# Tuning a minibinder against an archaeal PadR domain

The target is an archaeal protein containing a PadR transcription regulator N-terminal domain, and the binder is a 91-residue minibinder.

Target sequence: MPQGVPGGWGRGRGFMGSYLPLIILKLIKEKGSVHGYEIMKIVENLFETSVPPGMVYMYLRRMEHRGLVMSEWDTSSSPPRRIYKITPLGESYFSSVTQYLKILKKVLDYICEEC

Starting binder: DGRWDRYERAFRAAGLAEQIGLARLAIKLIREKEKKDKDKEEAKKERKILAQGFSHFKLFTLEDLEDDDVDPEVTEEIKRAFEDAKREINQ

Predicted complex (target, then binder):
Amino acid sequence: MPQGVPGGWGRGRGFMGSYLPLIILKLIKEKGSVHGYEIMKIVENLFETSVPPGMVYMYLRRMEHRGLVMSEWDTSSSPPRRIYKITPLGESYFSSVTQYLKILKKVLDYICEEC
Amino acid sequence: DGRWDRYERAFRAAGLAEQIGLARLAIKLIREKEKKDKDKEEAKKERKILAQGFSHFKLFTLEDLEDDDVDPEVTEEIKRAFEDAKREINQ
Repeated sequence: MPQGVPGGWGRGRGFMGSYLPLIILKLIKEKGSVHGYEIMKIVENLFETSVPPGMVYMYLRRMEHRGLVMSEWDTSSSPPRRIYKITPLGESYFSSVTQYLKILKKVLDYICEEC
Repeated sequence: DGRWDRYERAFRAAGLAEQIGLARLAIKLIREKEKKDKDKEEAKKERKILAQGFSHFKLFTLEDLEDDDVDPEVTEEIKRAFEDAKREINQ
């Protein structure tokens, strides 16, 4: 049995996996519209370890199901590719969660004041 | 391999527990801040933000836990911690 996933896949997924959907949503929001494959490349470059491609698409599907993003085929490319955009509900969700995260950051700052 | 899936799910569950615990600490610090006149209005604003964001936090985190087929005892412990935190935040 191998000790771990080659390229460190399992090593980065625990803690970062909880935040991966927020990172994906942030990328979509910042770019206005973005292809799924572009999200994949950015996420891979952001982490020194590989993120399984299926995980990124799983979160995209879940976010679309919940109405946080919308997608359509971009037929101007060959082959056609899926393009994603954030919805008003997704904007509201992102704002709420990031404001919440700022409070958690203050707690971490408080703890680290004496580091 | 089912073993690696179990490790992955365990790591994700641990991250959720840490986030819930951090939220519980945050509300305690905010309520202490709220007791001081100079900080009272900021603390009230922070409490409302924490409550709303913690509710939105649920949309992925608990569903991810159920979808990941984590050990039922771990799942129940995390759900209990979440409900305790929710109660504390909304007092």

The site combines a glycine-rich stretch near the target's N terminus, a helix bearing Tyr59, Arg62 and Arg66, and a largely hydrophobic helical surface running from Tyr93 to Leu108. The binder meets it mainly with its first two helices.

All structures and binding outcomes here are computational estimates, and none has been measured. Each design adds one mutation to the current lead, which begins as the starting binder.

## 1. Leucine 22 to valine

Leu22, in the binder's first helix, grazes the target's Leu104, Val107 and Leu108. With valine there, the design comes out behind in the prediction, and no reliable binding pose emerges. Valine is shorter and less comfortable in a helix, so it may fail to reach this hydrophobic patch.

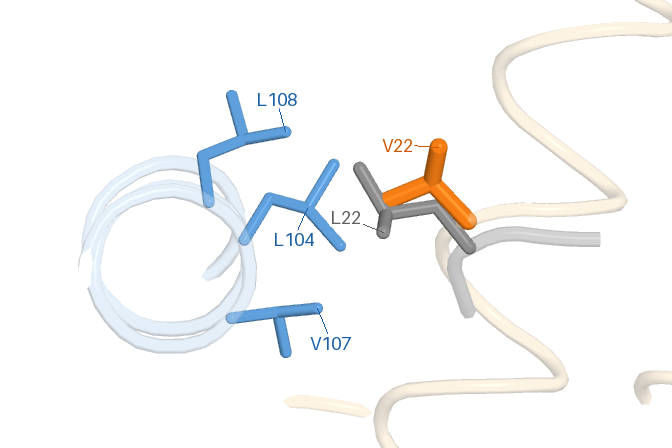
Leucine 22 to valine beside target Leu104, Val107 and Leu108, with the old side chain gray, the new one orange and target residues blue. Here and below, any dashes link polar atoms that lie close in one sampled model; only those that persist from model to model count as bonds in the text.

## 2. Glutamate 46 to alanine

On the binder's second helix, Glu46 forms a salt bridge with the target's Lys106. Predicted affinity falls with alanine, and the binder's placement becomes uncertain. A methyl group cannot pair with lysine, so the missing charge is the likely cause.

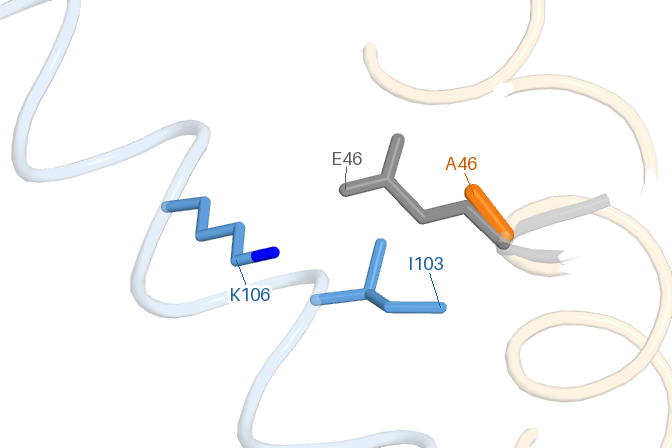
Glutamate 46 to alanine, overlaid on the earlier pose, with target Ile103 and Lys106.

## 3. Phenylalanine 60 to methionine

Phe60, further along the second helix, rests against the target's Met63, Arg66, Leu68 and Tyr93. Predicted binding is essentially unchanged by methionine, so the lead keeps phenylalanine. Met60 retains only the Tyr93 contact, which the binder's Leu59 loses. A flexible hydrophobic side chain seems adequate here, though the contacts do not explain why the losses cost so little.

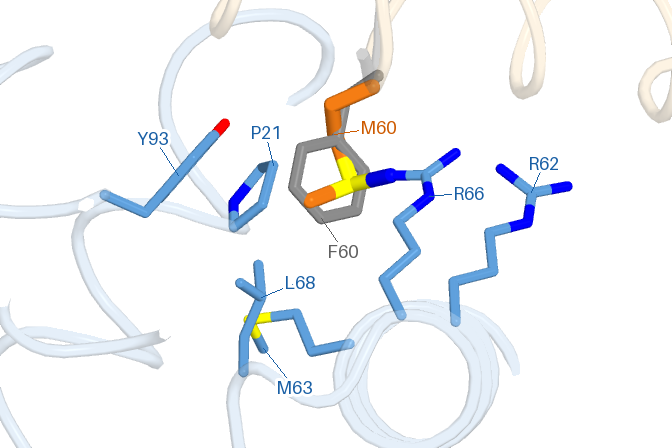
Phenylalanine 60 to methionine among target Pro21, Arg62, Met63, Arg66, Leu68 and Tyr93.

## 4. Aspartate 67 to serine

Late in the second helix, the binder's Asp67 pairs with the target's Arg62. The serine design finishes about level in the prediction and is not adopted. Ser67 only brushes the arginine, and binder Leu59 again leaves target Tyr93. The binder's Asp64 also pairs with Arg62, which may make this salt bridge dispensable.

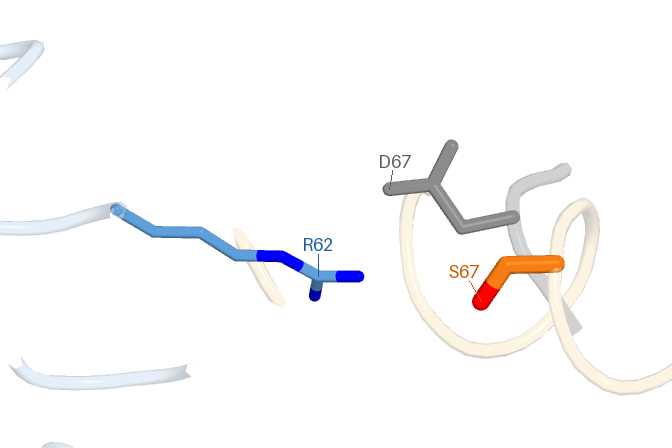
Aspartate 67 to serine next to target Arg62.

## 5. Glutamate 8 to tyrosine

Glu8, early in the binder's first helix, has only a faint contact with the target's Met55. Tyrosine leaves predicted affinity about where it was, and glutamate stays. The pose shifts, with the new ring lying against target Arg13, Pro52 and Met55, and binder Phe60 reaching target Tyr59. Extra contacts evidently need not add up to a better prediction.

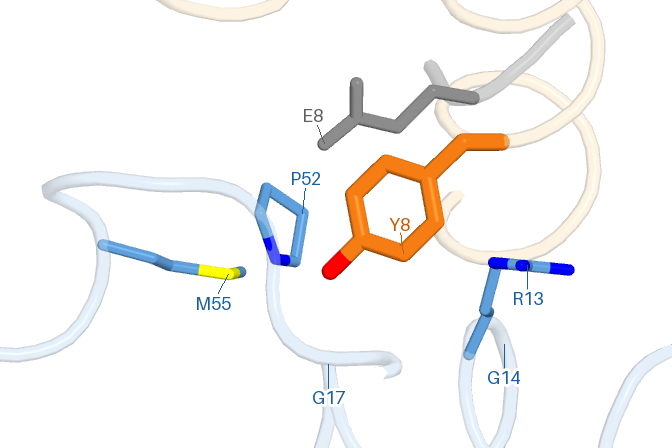
Glutamate 8 to tyrosine with target Arg13, Gly14, Gly17, Pro52 and Met55.

## 6. Leucine 50 to tryptophan

From the second helix, the binder's Leu50 nestles against the target's Tyr100 and Ile103. The modelled interface deteriorates with tryptophan, leaving no dependable pose. The indole is probably too bulky for a space that leucine already fills.

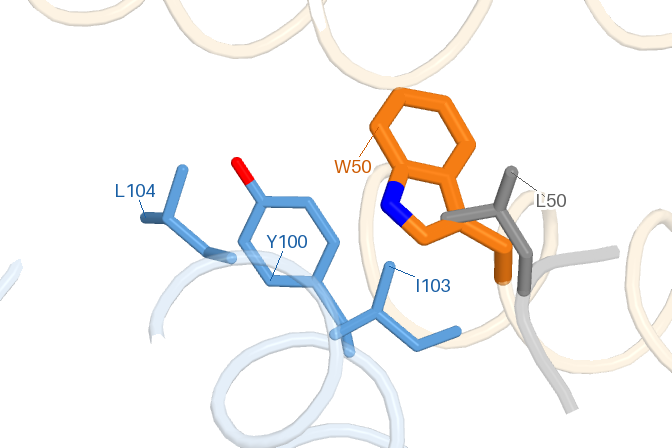
Leucine 50 to tryptophan near target Tyr100, Ile103 and Leu104.

## 7. Glutamine 19 to threonine

Gln19, in the binder's first helix, hydrogen-bonds to the target's Ser18 and leans on the target's Tyr19. Threonine reduces predicted binding, and the complex cannot be modelled with confidence. It is still polar, but its hydroxyl sits close to the backbone and probably cannot reach the partners available to glutamine's amide.

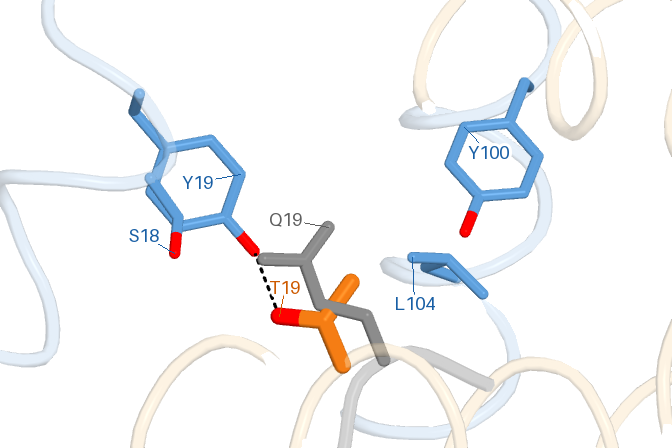
Glutamine 19 to threonine with target Ser18, Tyr19, Tyr100 and Leu104.

## 8. Arginine 12 to tryptophan

The binder's Arg12, also in the first helix, skims the target's Gly14, Ser18, Met55 and Tyr59. Predicted affinity rises with tryptophan, and this design becomes the current lead.

In a shifted pose, Trp12 lies against target Arg13 and Gly14 and hydrogen-bonds to the Gly14 backbone. Binder Phe57 and Phe60 pick up target Val97 and Tyr59, respectively, while binder Leu29 and Leu59 let go of target Tyr110 and Tyr93. Glycine leaves the backbone exposed, which plausibly suits a flat ring. Removing a positive charge near the target's arginines may also help.

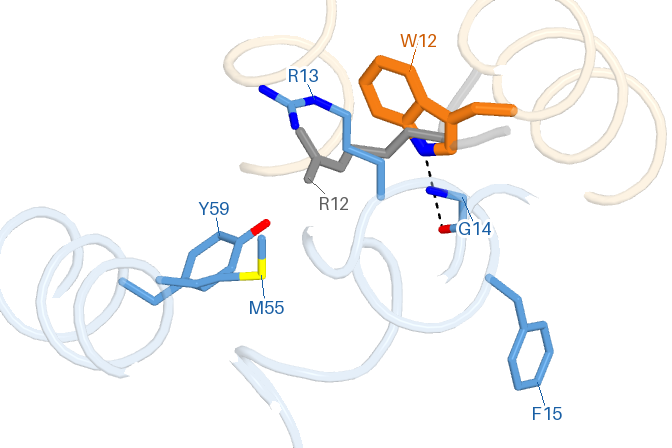
Arginine 12 to tryptophan with target Arg13, Gly14, Phe15, Met55 and Tyr59.

## 9. Alanine 23 to threonine

Ala23, in the binder's first helix, is just within reach of the target's Tyr100 and Leu104. The threonine design comes out ahead in the prediction and takes over as lead, carrying Trp12 with it.

Thr23 both touches Tyr100 and hydrogen-bonds to it. Binder Gln19 now bonds to that tyrosine too, Trp12 bonds to target Ser18, and Asp64 pairs with target Arg66, although binder His56 and Phe57 give up some contacts. A compact side chain with a hydroxyl seems well matched to the tyrosine.

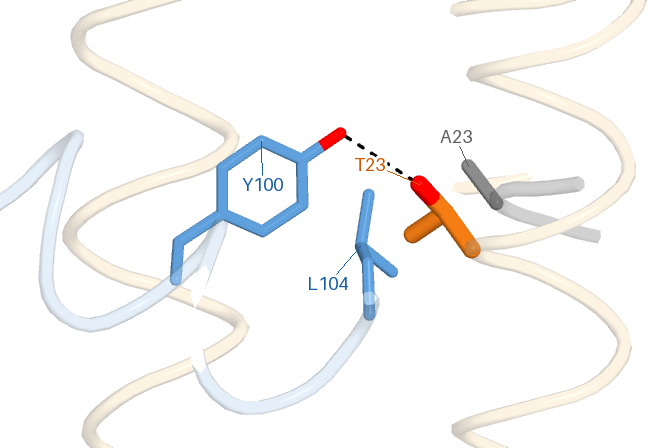
Alanine 23 to threonine beside target Tyr100 and Leu104.

## 10. Threonine 23 to isoleucine

The binder's new Thr23 sits against the target's Tyr100 and shares a hydrogen bond with it. Predicted affinity falls sharply with isoleucine, and no convincing pose is found. Isoleucine keeps the branched shape but is larger and has no hydroxyl. Since alanine also lacks a hydroxyl and still gives a pose, crowding is probably part of the problem.

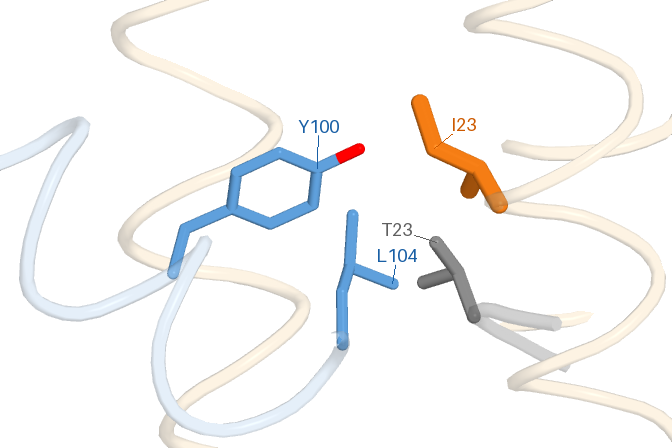
Threonine 23 to isoleucine beside target Tyr100 and Leu104.

## 11. Aspartate 64 to serine

In the current lead, Asp64 on the second helix forms salt bridges with the target's Arg62 and Arg66. The serine design comes out far behind in the prediction.

Ser64 hydrogen-bonds to target Tyr59 instead, and the pose moves. Binder Trp12 and Phe60 gain contacts, but Gln19 loses target Tyr100, Leu25 loses target Val107, and Asp67 loses target Arg66. A carboxylate serving both arginines may help hold the whole binder in register.

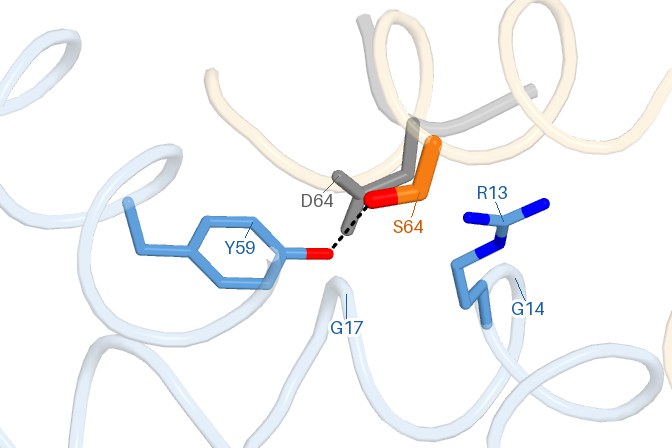
Aspartate 64 to serine, with the old binder overlaid on the new pose, near target Arg13, Gly14, Gly17 and Tyr59.

## 12. Aspartate 68 to glycine

Asp68, at the far end of the binder's second helix, also pairs with the target's Arg62. Predicted binding is reduced with glycine, which makes no lasting contact with the target. Binder Glu46 gains a contact with target Ile103, but the Gln19 bond to target Tyr100 and the Asp67 bridge to target Arg66 disappear. Both the lost charge and a looser helix end could contribute.

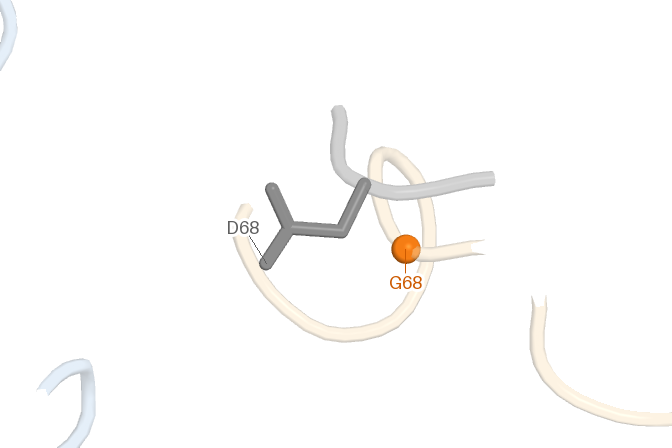
Aspartate 68 to glycine, with the old binder overlaid on the new pose and no target residue near enough to draw.

## 13. Threonine 23 to asparagine

The lead still has Thr23 touching and hydrogen-bonding to the target's Tyr100. With asparagine, the modelled interface deteriorates badly and the binder has no trustworthy placement. Polarity alone is apparently not enough. Asparagine and isoleucine both extend further than threonine or alanine, which suggests a tight space where a polar group must sit close to the backbone.

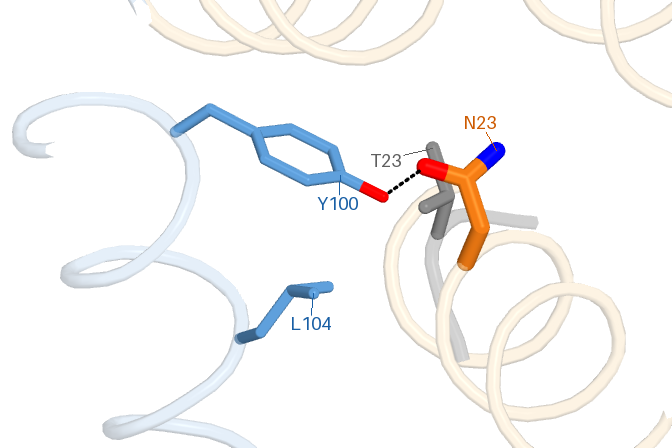
Threonine 23 to asparagine beside target Tyr100 and Leu104.

## 14. Phenylalanine 11 to glutamate

In the current lead, Phe11 in the first helix makes only glancing contact with the target's Gly14. Predicted binding is improved by glutamate, and the mutation joins Trp12 and Thr23 in a new lead.

Glu11 lies along target Gly10, Gly12 and Gly14 and hydrogen-bonds to the backbone of Gly12, Arg13 and Gly14. Binder Trp4 also settles against target Arg13, Gly17 and Leu20. A glycine-rich loop can curl its backbone NH groups around a carboxylate, which likely steadies the loop in a way phenylalanine cannot.

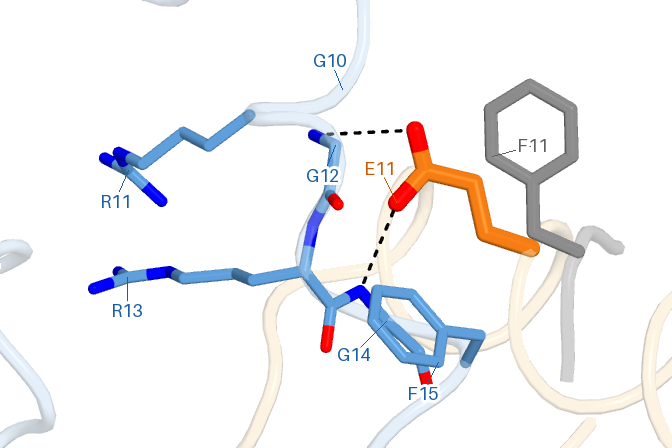
Phenylalanine 11 to glutamate with target Gly10, Arg11, Gly12, Arg13, Gly14 and Phe15.

## 15. Tryptophan 4 to tyrosine

Trp4, in the loop before the binder's first helix, contacts the target's Arg13, Met16, Gly17, Leu20 and Met55 and hydrogen-bonds to its Tyr59. Tyrosine brings a large drop in predicted affinity.

The pose changes, leaving Tyr4 just brushing target Pro2. Binder Leu59 and Phe60 gain contacts, but Glu8 loses target Arg11 and Gly14, and Glu11 loses its bond to target Gly12. The indole's breadth and NH group probably fit this pocket in a way a phenol cannot copy.

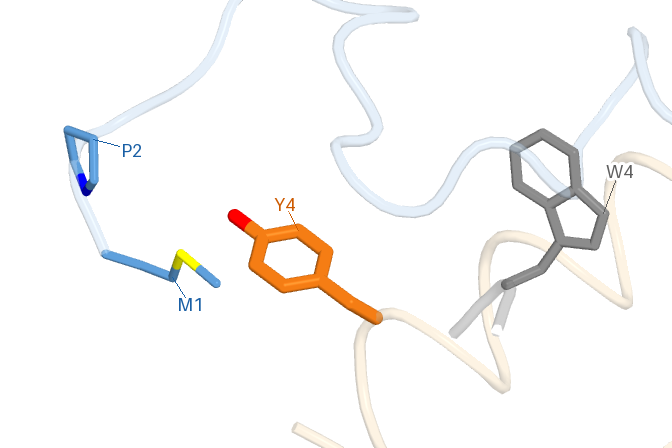
Tryptophan 4 to tyrosine, with the old binder overlaid on the new pose, near target Met1 and Pro2.

## 16. Glutamine 52 to lysine

Gln52, on the binder's second helix, rests against the target's Ser96. Predicted binding is greatly reduced by lysine. Lys52 still touches Ser96, and the losses appear far away, where binder Trp4, Tyr7 and Glu8 lose target Leu20, Trp9 and Gly14, respectively. The local contacts do not explain this result.

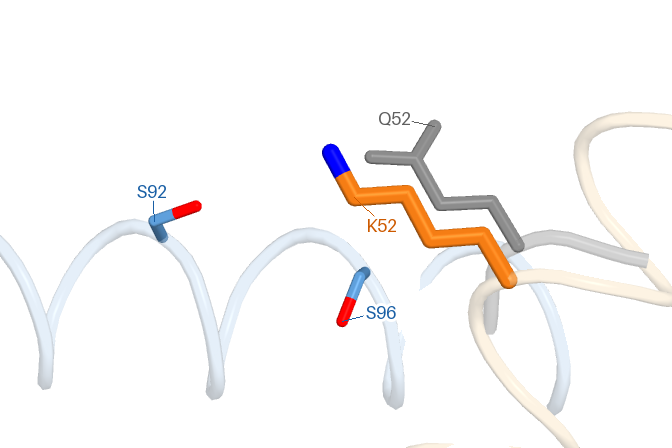
Glutamine 52 to lysine near target Ser92 and Ser96.

## 17. Isoleucine 49 to leucine

The binder's Ile49, in the second helix, fits against the target's Gln99 and Ile103. The leucine design falls behind in the prediction. Leu49 only grazes target Gln99, Tyr100 and Ile103. The two side chains are isomers, so the position of the branch probably decides how snugly they sit.

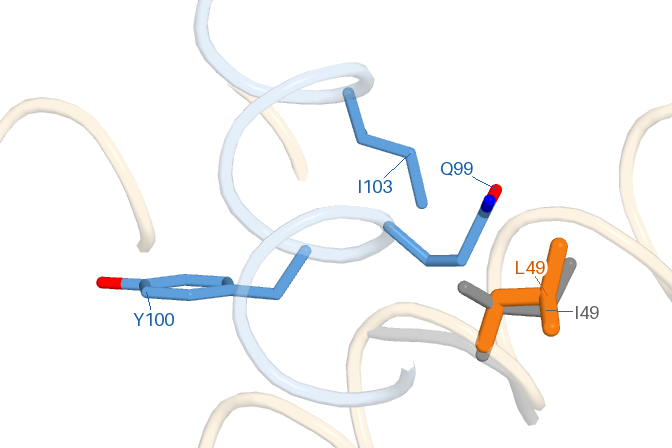
Isoleucine 49 to leucine with target Gln99, Tyr100 and Ile103.

## 18. Aspartate 64 to asparagine

The binder's Asp64 continues to bridge the target's Arg62 and Arg66. With asparagine, the modelled interface deteriorates.

Asn64 touches target Tyr59 and hydrogen-bonds to Arg62, but forms no salt bridge. At the other end, binder Arg3 and Glu11 gain contacts, while Trp4 loses its bond to target Tyr59, and Asp5 and Glu8 lose target Arg11. Asparagine keeps aspartate's shape, and serine also lowers predicted binding, so the negative charge appears to be what matters.

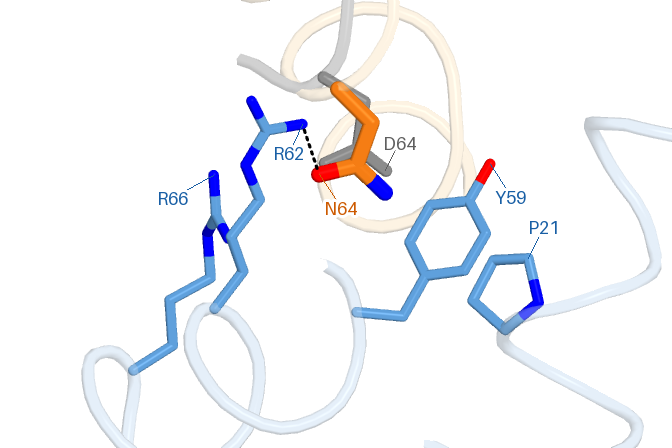
Aspartate 64 to asparagine with target Pro21, Tyr59, Arg62 and Arg66.

## What this target wants from a binder

The best design overall is design 14, which combines arginine 12 to tryptophan, alanine 23 to threonine and phenylalanine 11 to glutamate. It comes out far ahead of the starting binder in the prediction, with a confidently modelled interface.

Final binder: DGRWDRYERAEWAAGLAEQIGLTRLAIKLIREKEKKDKDKEEAKKERKILAQGFSHFKLFTLEDLEDDDVDPEVTEEIKRAFEDAKREINQ

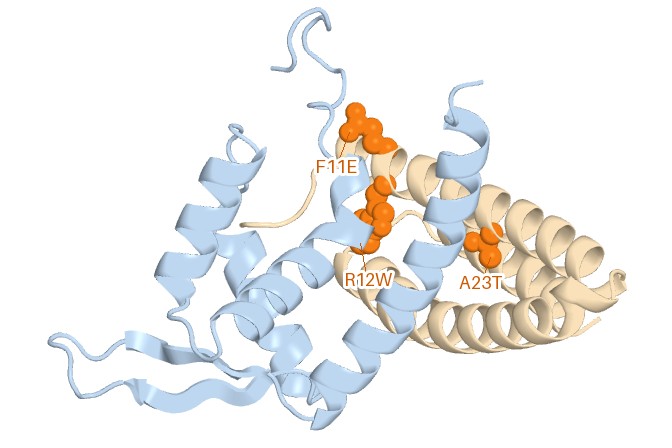
The final complex, with the target pale blue, the binder pale orange and the side chains that differ from the start as orange spheres.

Around the target's glycine-rich stretch, the predictions favor side chains that can use exposed backbone: a carboxylate at binder position 11 and a broad, hydrogen-bonding ring at 12, with Trp4 filling the neighboring pocket.

Along the target's hydrophobic helix, they favor a close fit from binder Leu22, Ile49 and Leu50. Target Tyr100 is best served by a long polar side chain at binder position 19 and a small hydroxyl-bearing one at 23.

Opposite the target's basic residues, they favor acids, above all binder Asp64 for Arg62 and Arg66, supported by Asp68, with Glu46 for Lys106. Binder positions 8, 60 and 67 tolerate the mutations tried, at least in the starting design.

The changes to avoid, by these predictions, are neutralizing binder positions 46, 64 or 68, adding bulk at 23 or 50, shortening 19 or 22, and placing lysine at 52. Even conservative swaps, such as tyrosine at 4 or leucine at 49, lower predicted affinity.